The target is a nucleotidyltransferase domain-containing protein from Cyanophyceae.

Target sequence: MKHLQRDSVLTILSQNKADLCDRYGLISLGIFGSVARDEAREDSDMDVIVKLSKPNLFALVHLREELINLLGCEVDIIHESKALRPFFRNIIERDSIWV

Starting minibinder sequence: PSRKRSFAKLILNFFESEVDDDDSEEELKEIIEEIKEVLKLVDPKFAEYVEKIIDKLKPKFNSEEVLKRLYKILEYYEENGGDDEVVFALLEEQ

This is the structural model for those sequences.
Amino acid sequence: MKHLQRDSVLTILSQNKADLCDRYGLISLGIFGSVARDEAREDSDMDVIVKLSKPNLFALVHLREELINLLGCEVDIIHESKALRPFFRNIIERDSIWV
Amino acid sequence: PSRKRSFAKLILNFFESEVDDDDSEEELKEIIEEIKEVLKLVDPKFAEYVEKIIDKLKPKFNSEEVLKRLYKILEYYEENGGDDEVVFALLEEQ
Repeated sequence: MKHLQRDSVLTILSQNKADLCDRYGLISLGIFGSVARDEAREDSDMDVIVKLSKPNLFALVHLREELINLLGCEVDIIHESKALRPFFRNIIERDSIWV
Repeated sequence: PSRKRSFAKLILNFFESEVDDDDSEEELKEIIEEIKEVLKLVDPKFAEYVEKIIDKLKPKFNSEEVLKRLYKILEYYEENGGDDEVVFALLEEQ
């Protein structure tokens, strides 16, 4: 199956969350966008939002590669921070599903 | 999207998330160095170009101004699919 299915993604992420928390200092892990709305198509990217206890680019790059490996698709990661613009924050709060 | 484009998008999103009004000069310097090192992992040719630009800017500008210019370069790079020759050409037109 080449389509990203919301429930399958949530299951994979839930099963791996504890390991990712241990390895990357992950505080929160969620999805948003078309997969979270159960509207994904064959060409949809996977939109992931994370919060790390000690954010840095190396950790985010490695986490992205790990998620691509786990999910078998391209992943766009957004790091949640206090500087997140209100409009974008509202979209994430509306659509996101946290594991 | 190509690996290089997706990587540039990650850096740009990190910029928008973590680089803000209250960052000190030393925090901004650390971010610049982190970006330089991460670029070497993904696109060494582009990383070399960026490092040369940063070296030219440092004597003239504080880290905030250097980051603003770096953001613009990364934005062009992302918009052009990680094609460093197109980015070089576009920046010469600026």

All structures and changes in binding described here are computational predictions, not measurements.

What happens when the binder takes four replacements, Lys9 to Leu, Leu10 to Met, Glu16 to Asp and Glu34 to Gln? On the target, Lys9 pairs with Asp76, Leu10 rests on Leu60, Val61 and Arg64, Glu16 grazes Ala83, and Glu34 hydrogen-bonds to the Leu57 backbone.

The combination is predicted to be beneficial and becomes the best design so far. Leu9 gives up its salt bridge, but Asp16 forms one with the target's Arg85. Met10 trades the target's Arg64 for Ile77, while Gln34 keeps the backbone bond and adds Phe58. The new charge pair and hydrophobic contacts may both help, though no single replacement can be credited.

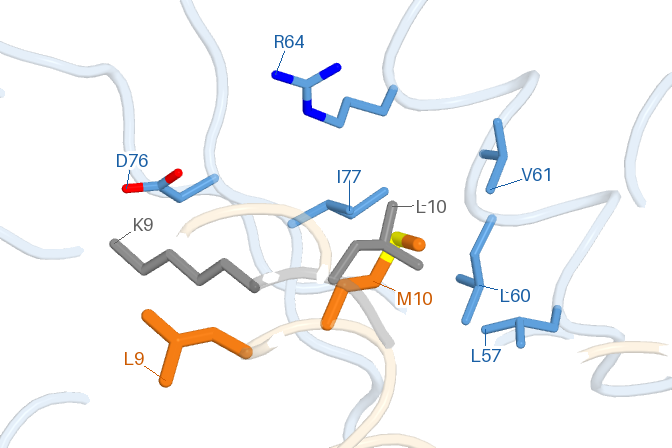
Binder Leu10 to Met and Lys9 to Leu (old side chains gray, new ones orange), with target residues in blue, including Leu60, Val61, Asp76 and Ile77. Dashes in these pictures mark polar contacts in a single prediction; the text follows the consensus of the predictions, so the two can differ.

Does Glu78 to Arg matter, at a site in the binder's fourth helix with no lasting target contact?

It is predicted to be neutral and is not kept. Arg78 lies near the target's Arg85, but the like charges carry no evident net cost.

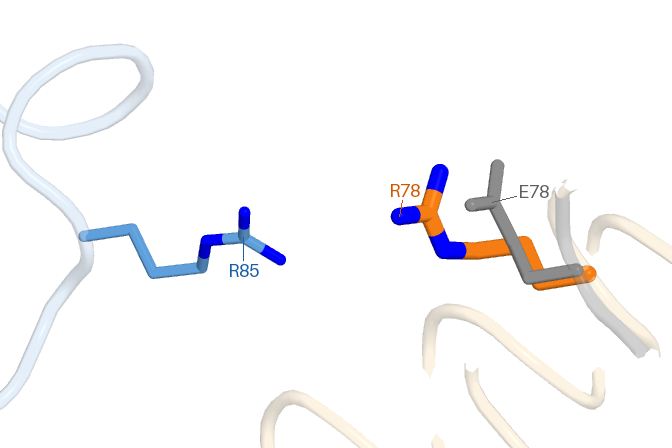
Binder Glu78 to Arg, with the target's Arg85.

What if Glu78 to Arg comes with Asn13 to Ser and Asp21 to Glu? Of these binder residues, only Asn13, in the first helix, engages the target, lying against Ile78 and hydrogen-bonding to the His79 backbone.

This mutant is predicted to be beneficial, and all three replacements are carried forward. Ser13 preserves both interactions, while Glu21 and Arg78 make no stable contact. The binder's Ser6 gains a bond to the target's Val75 backbone, and Leu9 meets the target's Ile78. A smaller residue 13 may let the helix settle against this strand, but its effect is not isolated.

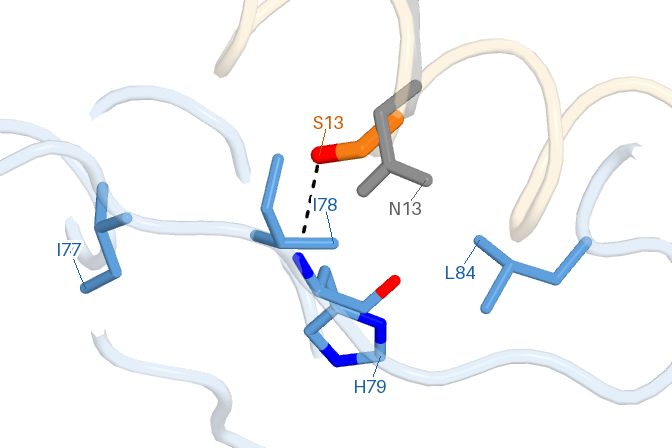
Binder Asn13 to Ser, with the target's Ile77, Ile78, His79 and Leu84.

How does Glu18 to Leu fare, where the binder's glutamate leans on the target's Pro55?

The replacement is predicted to be beneficial and joins the best design so far. Leu18 still touches Pro55, whose nonpolar ring plausibly suits leucine better than a charged group. Nearby, the binder's Ser13 reaches the target's His79, and Asp16 and Val19 reach Ala83, although Ser17 loses the target's Ser81.

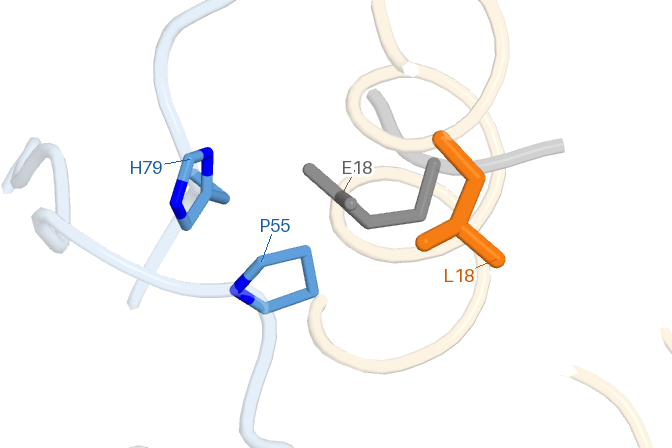
Binder Glu18 to Leu, with the target's Pro55 and His79.

What about Ser17 to Asn next door, where the binder's serine sits against the target's His79?

This is predicted to be deleterious, so serine stays. Asn17 keeps His79 and makes a backbone hydrogen bond to the target's Ser81, but the target's Ala83 loses the binder's Asp16 and Val19 and meets Asp20 instead. The larger side chain may nudge the end of the helix out of place.

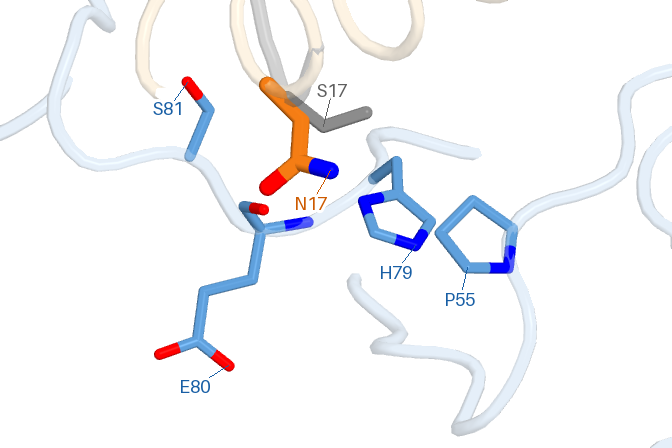
Binder Ser17 to Asn, with the target's Pro55, His79, Glu80 and Ser81.

Is there an effect from Glu30 to Arg, at a position in the binder's second helix that has no regular partner on the target?

The charge reversal is predicted to be neutral and is left behind. Arg30 finds no partner either, consistent with a site outside the interface.

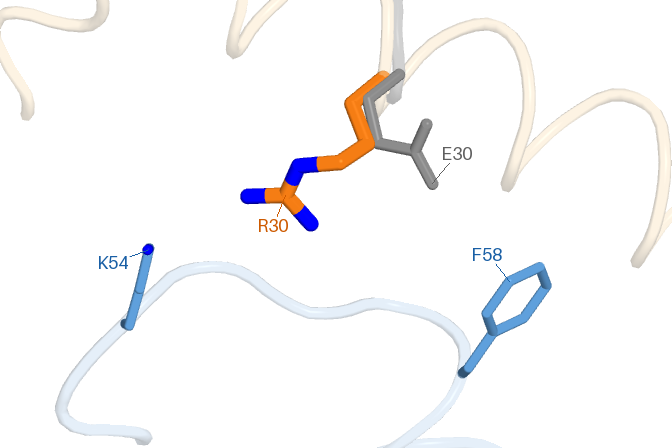
Binder Glu30 to Arg, with the target's Lys54 and Phe58.

What comes of Ile31 to Asn with Ile53 to Val? These residues, in the binder's second and third helices, make no sustained target contact.

The pair is predicted to be beneficial and is adopted. Neither new residue engages the target, but the binder's Glu27 gains a salt bridge to the target's Lys54, and Ser17 takes over from Leu18 against Pro55. The effect seems indirect, perhaps through altered packing of the binder's helices.

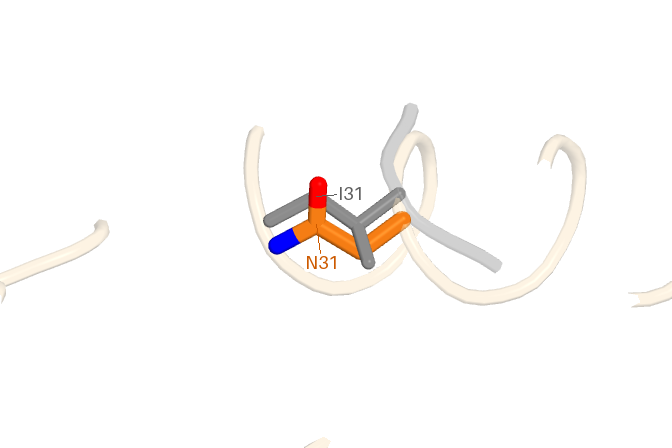
Binder Ile31 to Asn, with no target residue near enough to draw.

How does the binder respond to Ser13 to Asn, Val38 to Ala and Tyr71 to Arg? On the target, Ser13 holds Ile78 and His79, Val38 nestles against Leu57, Phe58 and Val61, and Tyr71 brushes Arg85.

The mutant is predicted to be strongly deleterious and is dropped. Asn13 keeps the serine's contacts, but Ala38 reaches only Leu57, and Arg71 puts a positive charge beside Arg85. The binder's Phe14 also loses the target's Leu60. Thinner hydrophobic packing and charge repulsion are both plausible causes.

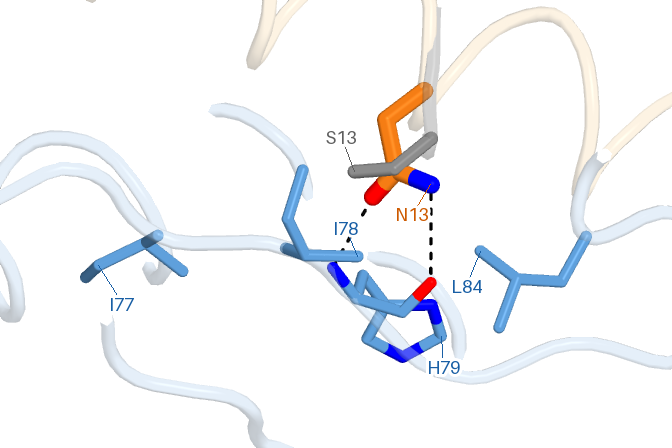
Binder Ser13 to Asn, with the target's Ile77, Ile78, His79 and Leu84.

What follows from Phe14 to Asp, Ile35 to Val, Val38 to Pro and Tyr71 to Val in the binder? Phe14 covers the target's Pro55, Asn56, Leu57 and Leu60. Ile35 and Val38 share the hydrophobic patch around Leu57, and Tyr71 skims the target's Arg85.

Together they are predicted to be severely deleterious, and none is kept. No reliable bound arrangement emerges, so new contacts cannot be read. Aspartate would bring charge into a nonpolar site and proline could disrupt the second helix, but the blame cannot be divided.

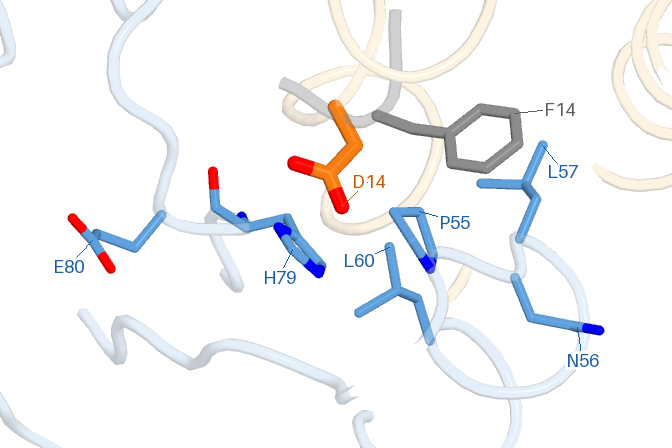
Binder Phe14 to Asp, overlaid on the earlier design's pose, with target residues including Pro55, Asn56, Leu57 and Leu60.

What do Val19 to Lys, Glu21 to Leu and Asp23 to Leu do around the loop after the binder's first helix? These residues meet the target's Ala83, Pro55 and Lys54 respectively, the last through a salt bridge.

The result is predicted to be neutral, leaving the best design so far unchanged. Lys19 stays on Ala83, and both leucines lie against Pro55, while Lys54 loses its salt bridges to the binder's Asp23 and Glu27. Added nonpolar contact may offset the lost charge pairs.

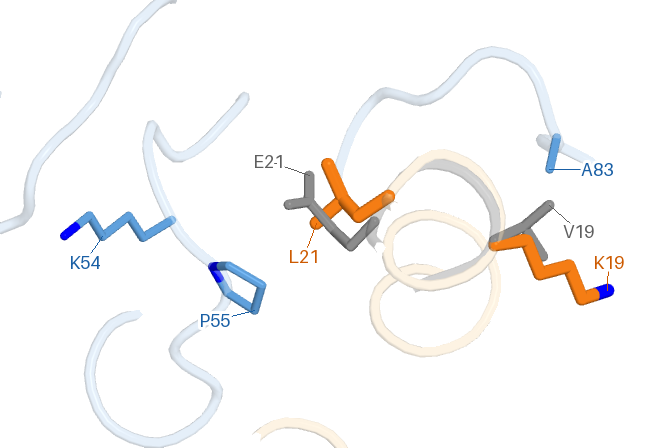
Binder Glu21 to Leu and Val19 to Lys, with the target's Lys54, Pro55 and Ala83.

And a binder with Arg3 to Lys, Asp16 to Thr, Glu21 to Asp and Glu37 to Lys? On the target, Arg3 is near the like-charged Arg64, Asp16 touches Ala83 and Leu84, Glu21 touches Pro55, and Glu37 touches Phe58.

This set is predicted to be highly deleterious and is discarded. Its placement on the target is too uncertain to explain the result through contacts. Losing the acid at position 16 or reversing the charge at 37 could contribute.

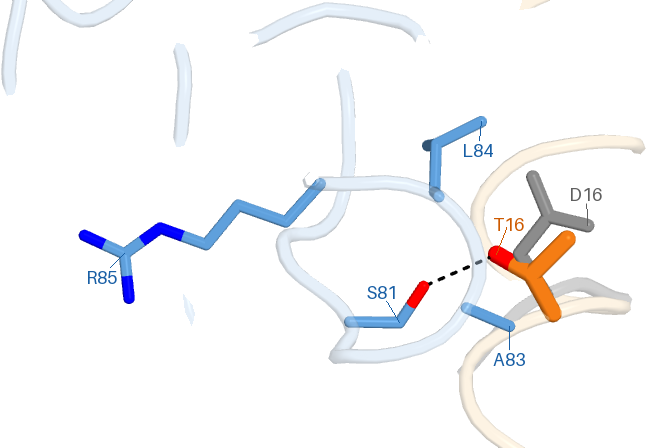
Binder Asp16 to Thr, with the target's Ser81, Ala83, Leu84 and Arg85.

What is the effect of Phe7 to Trp with Ile35 to Met? The binder's Phe7 rests on the target's Val61 and Arg64, and Ile35 on Leu57.

A large deleterious effect is predicted, so both original residues remain. Trp7 has the same partners as phenylalanine, whereas Met35 hardly reaches Leu57. The bigger ring may fit poorly, or the flexible methionine may support the patch less well than branched isoleucine.

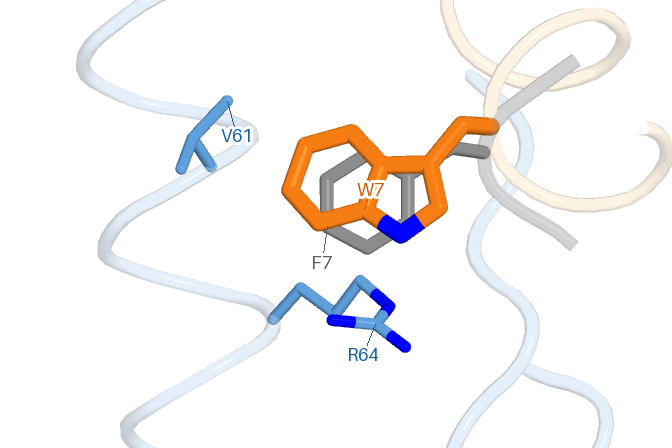
Binder Phe7 to Trp, with the target's Val61 and Arg64.

Where do Gln34 to Asp, Val38 to Trp and Glu75 to Tyr lead? The binder's Gln34 bonds to the target's Leu57 backbone and touches Phe58, Val38 contacts Leu57, Phe58 and Val61, and Glu75 pairs with the target's Arg85.

The mutant is predicted to be strongly deleterious and is set aside. The binder shifts on the target: Asp34 loses its hold, Trp38 misses Val61, and Tyr75 exchanges the salt bridge for contact with the target's Phe87 and Phe88. Tryptophan may be too bulky here, and aspartate is both shorter than glutamine and ordinarily unable to donate a hydrogen bond.

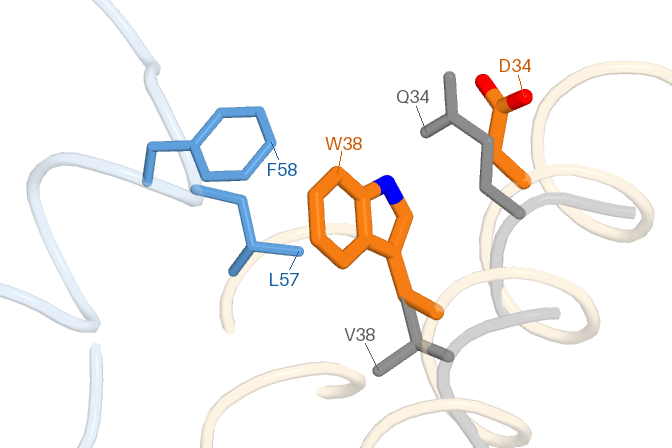
Binder Val38 to Trp and Gln34 to Asp, with the old binder overlaid on the new pose beside the target's Leu57 and Phe58.

What does Tyr71 to Ser do alone, given that this residue in the binder's fourth helix only grazes the target's Arg85?

It is predicted to be beneficial, giving a new best design so far. Ser71 hydrogen-bonds to Arg85. The binder's Leu12 now packs against Arg85 and the target's Phe88, and Ser13 also reaches Phe88. Removing the ring probably makes room for this part of the target to approach.

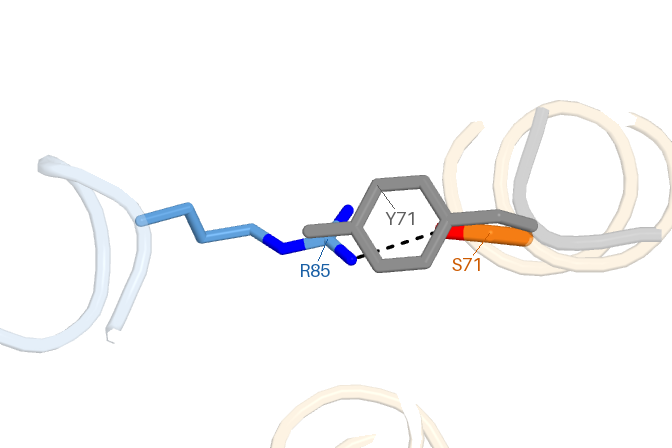
Binder Tyr71 to Ser, with the target's Arg85.

How about Ser71 to Trp, replacing the binder serine that now bonds to the target's Arg85?

This replacement is predicted to be deleterious, and Ser71 is retained. Trp71 makes no lasting target contact, and the binder's Leu12 loses Arg85. Farther off, the binder's Arg5 and Ser6 lose links to the target's Asp76 and Arg64, respectively. Tyrosine and tryptophan both trail serine, suggesting that a small polar group suits this site.

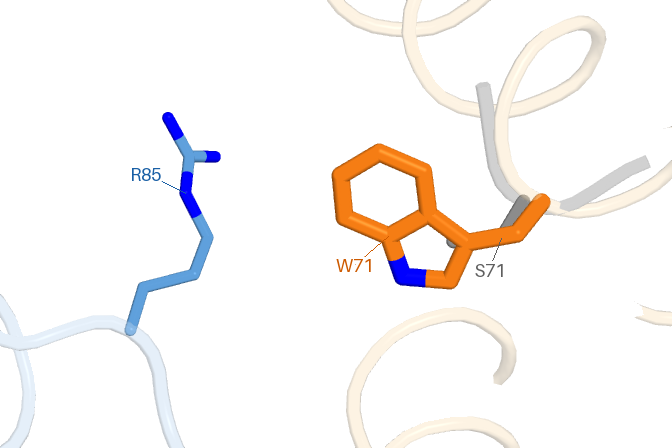
Binder Ser71 to Trp, with the target's Arg85.

What does Ser17 to Asn do in the current binder, where the serine touches the target's Pro55 as well as His79?

Once more it is predicted to be deleterious and is not adopted. Asn17 adds contact with the target's Ser81, but the binder's Glu21 leaves Pro55, and Asp23 and Glu27 lose the target's Lys54. In both backgrounds, the extra bulk seems to displace neighboring contacts.

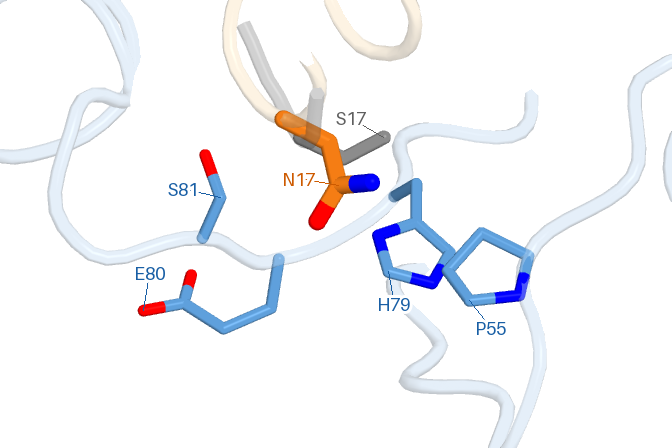
Binder Ser17 to Asn, with the target's Pro55, His79, Glu80 and Ser81.

What happens with Asp16 to Glu and Asp23 to Asn? The binder's Asp16 lies along the target's Ala83, Leu84 and Arg85, holding Arg85 by a salt bridge and a hydrogen bond to its backbone. Asp23 pairs with the target's Lys54.

The pair is predicted to be deleterious and is passed over. Glu16 only skims the target loop, and the uncharged Asn23 merely brushes Pro55. The binder's Leu12 also loses the target's Arg85 and Phe88. Since glutamate keeps the charge but not the bonds, side-chain length probably matters at 16, though Asn23 may share the cost.

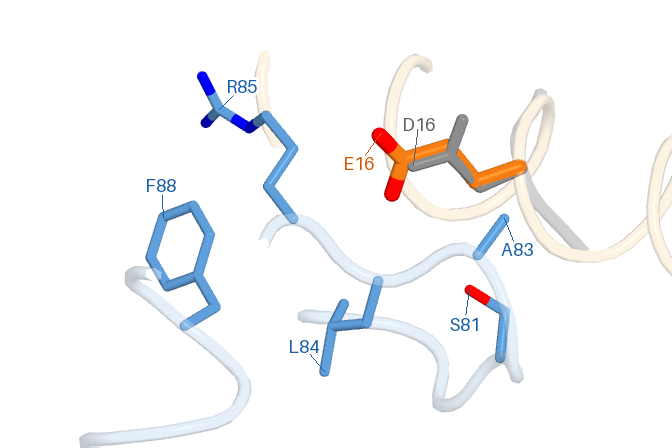
Binder Asp16 to Glu, with the target's Ser81, Ala83, Leu84, Arg85 and Phe88.

And Asp16 to Pro alone, at that same binder site bonded to the target's Arg85?

It is predicted to be strongly deleterious, so aspartate stays. Pro16 touches the target's Ser81, Ala83 and Leu84 but makes no bond to Arg85, and the binder's Leu12 again loses Arg85 and Phe88. Proline removes the charge and may also distort the first helix.

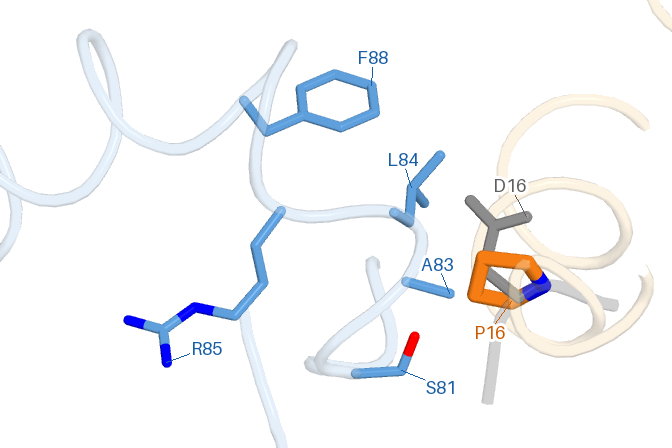
Binder Asp16 to Pro, with the target's Ser81, Ala83, Leu84, Arg85 and Phe88.

The best design overall is therefore the one that gained Tyr71 to Ser. It also carries Lys9 to Leu, Leu10 to Met, Asn13 to Ser, Glu16 to Asp, Glu18 to Leu, Asp21 to Glu, Ile31 to Asn, Glu34 to Gln, Ile53 to Val and Glu78 to Arg. It is predicted to bind far better than the start, with a confidently modelled interface.

Final sequence: PSRKRSFALMILSFFDSLVDEDDSEEELKENIEQIKEVLKLVDPKFAEYVEKVIDKLKPKFNSEEVLKRLSKILEYYRENGGDDEVVFALLEEQ

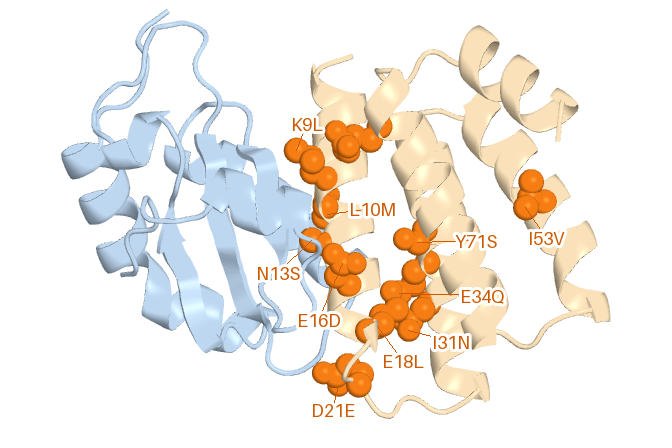
The final complex, with the target pale blue, the binder pale orange and side chains that differ from the start as orange spheres.

So what does this target want from a binder? The predictions favor close-fitting hydrophobic cover for the target's Leu57, Phe58, Leu60 and Val61, supplied by the binder's Phe7, Met10, Ile11, Phe14, Ile35 and Val38, with Gln34 bonding to the Leu57 backbone. Mutants that shrink, enlarge or add charge to this group at positions 7, 14, 35 or 38 fare much worse, though always with several replacements at once.

Around the target's Arg85, the predictions favor a short acid at binder position 16 and a small polar residue at 71, alongside Glu75. The binder's Leu9 and Leu12 cover the adjacent Phe87 and Phe88. Small serines at binder positions 13 and 17 suit the surface around the target's His79, and leucine is preferred to glutamate at 18. The salt bridges to the target's Lys54 appear more exchangeable, and charge reversals at binder positions 30 and 78 make little difference alone. The clearest things to avoid are proline at 16, asparagine at 17 and a bulky ring at 71.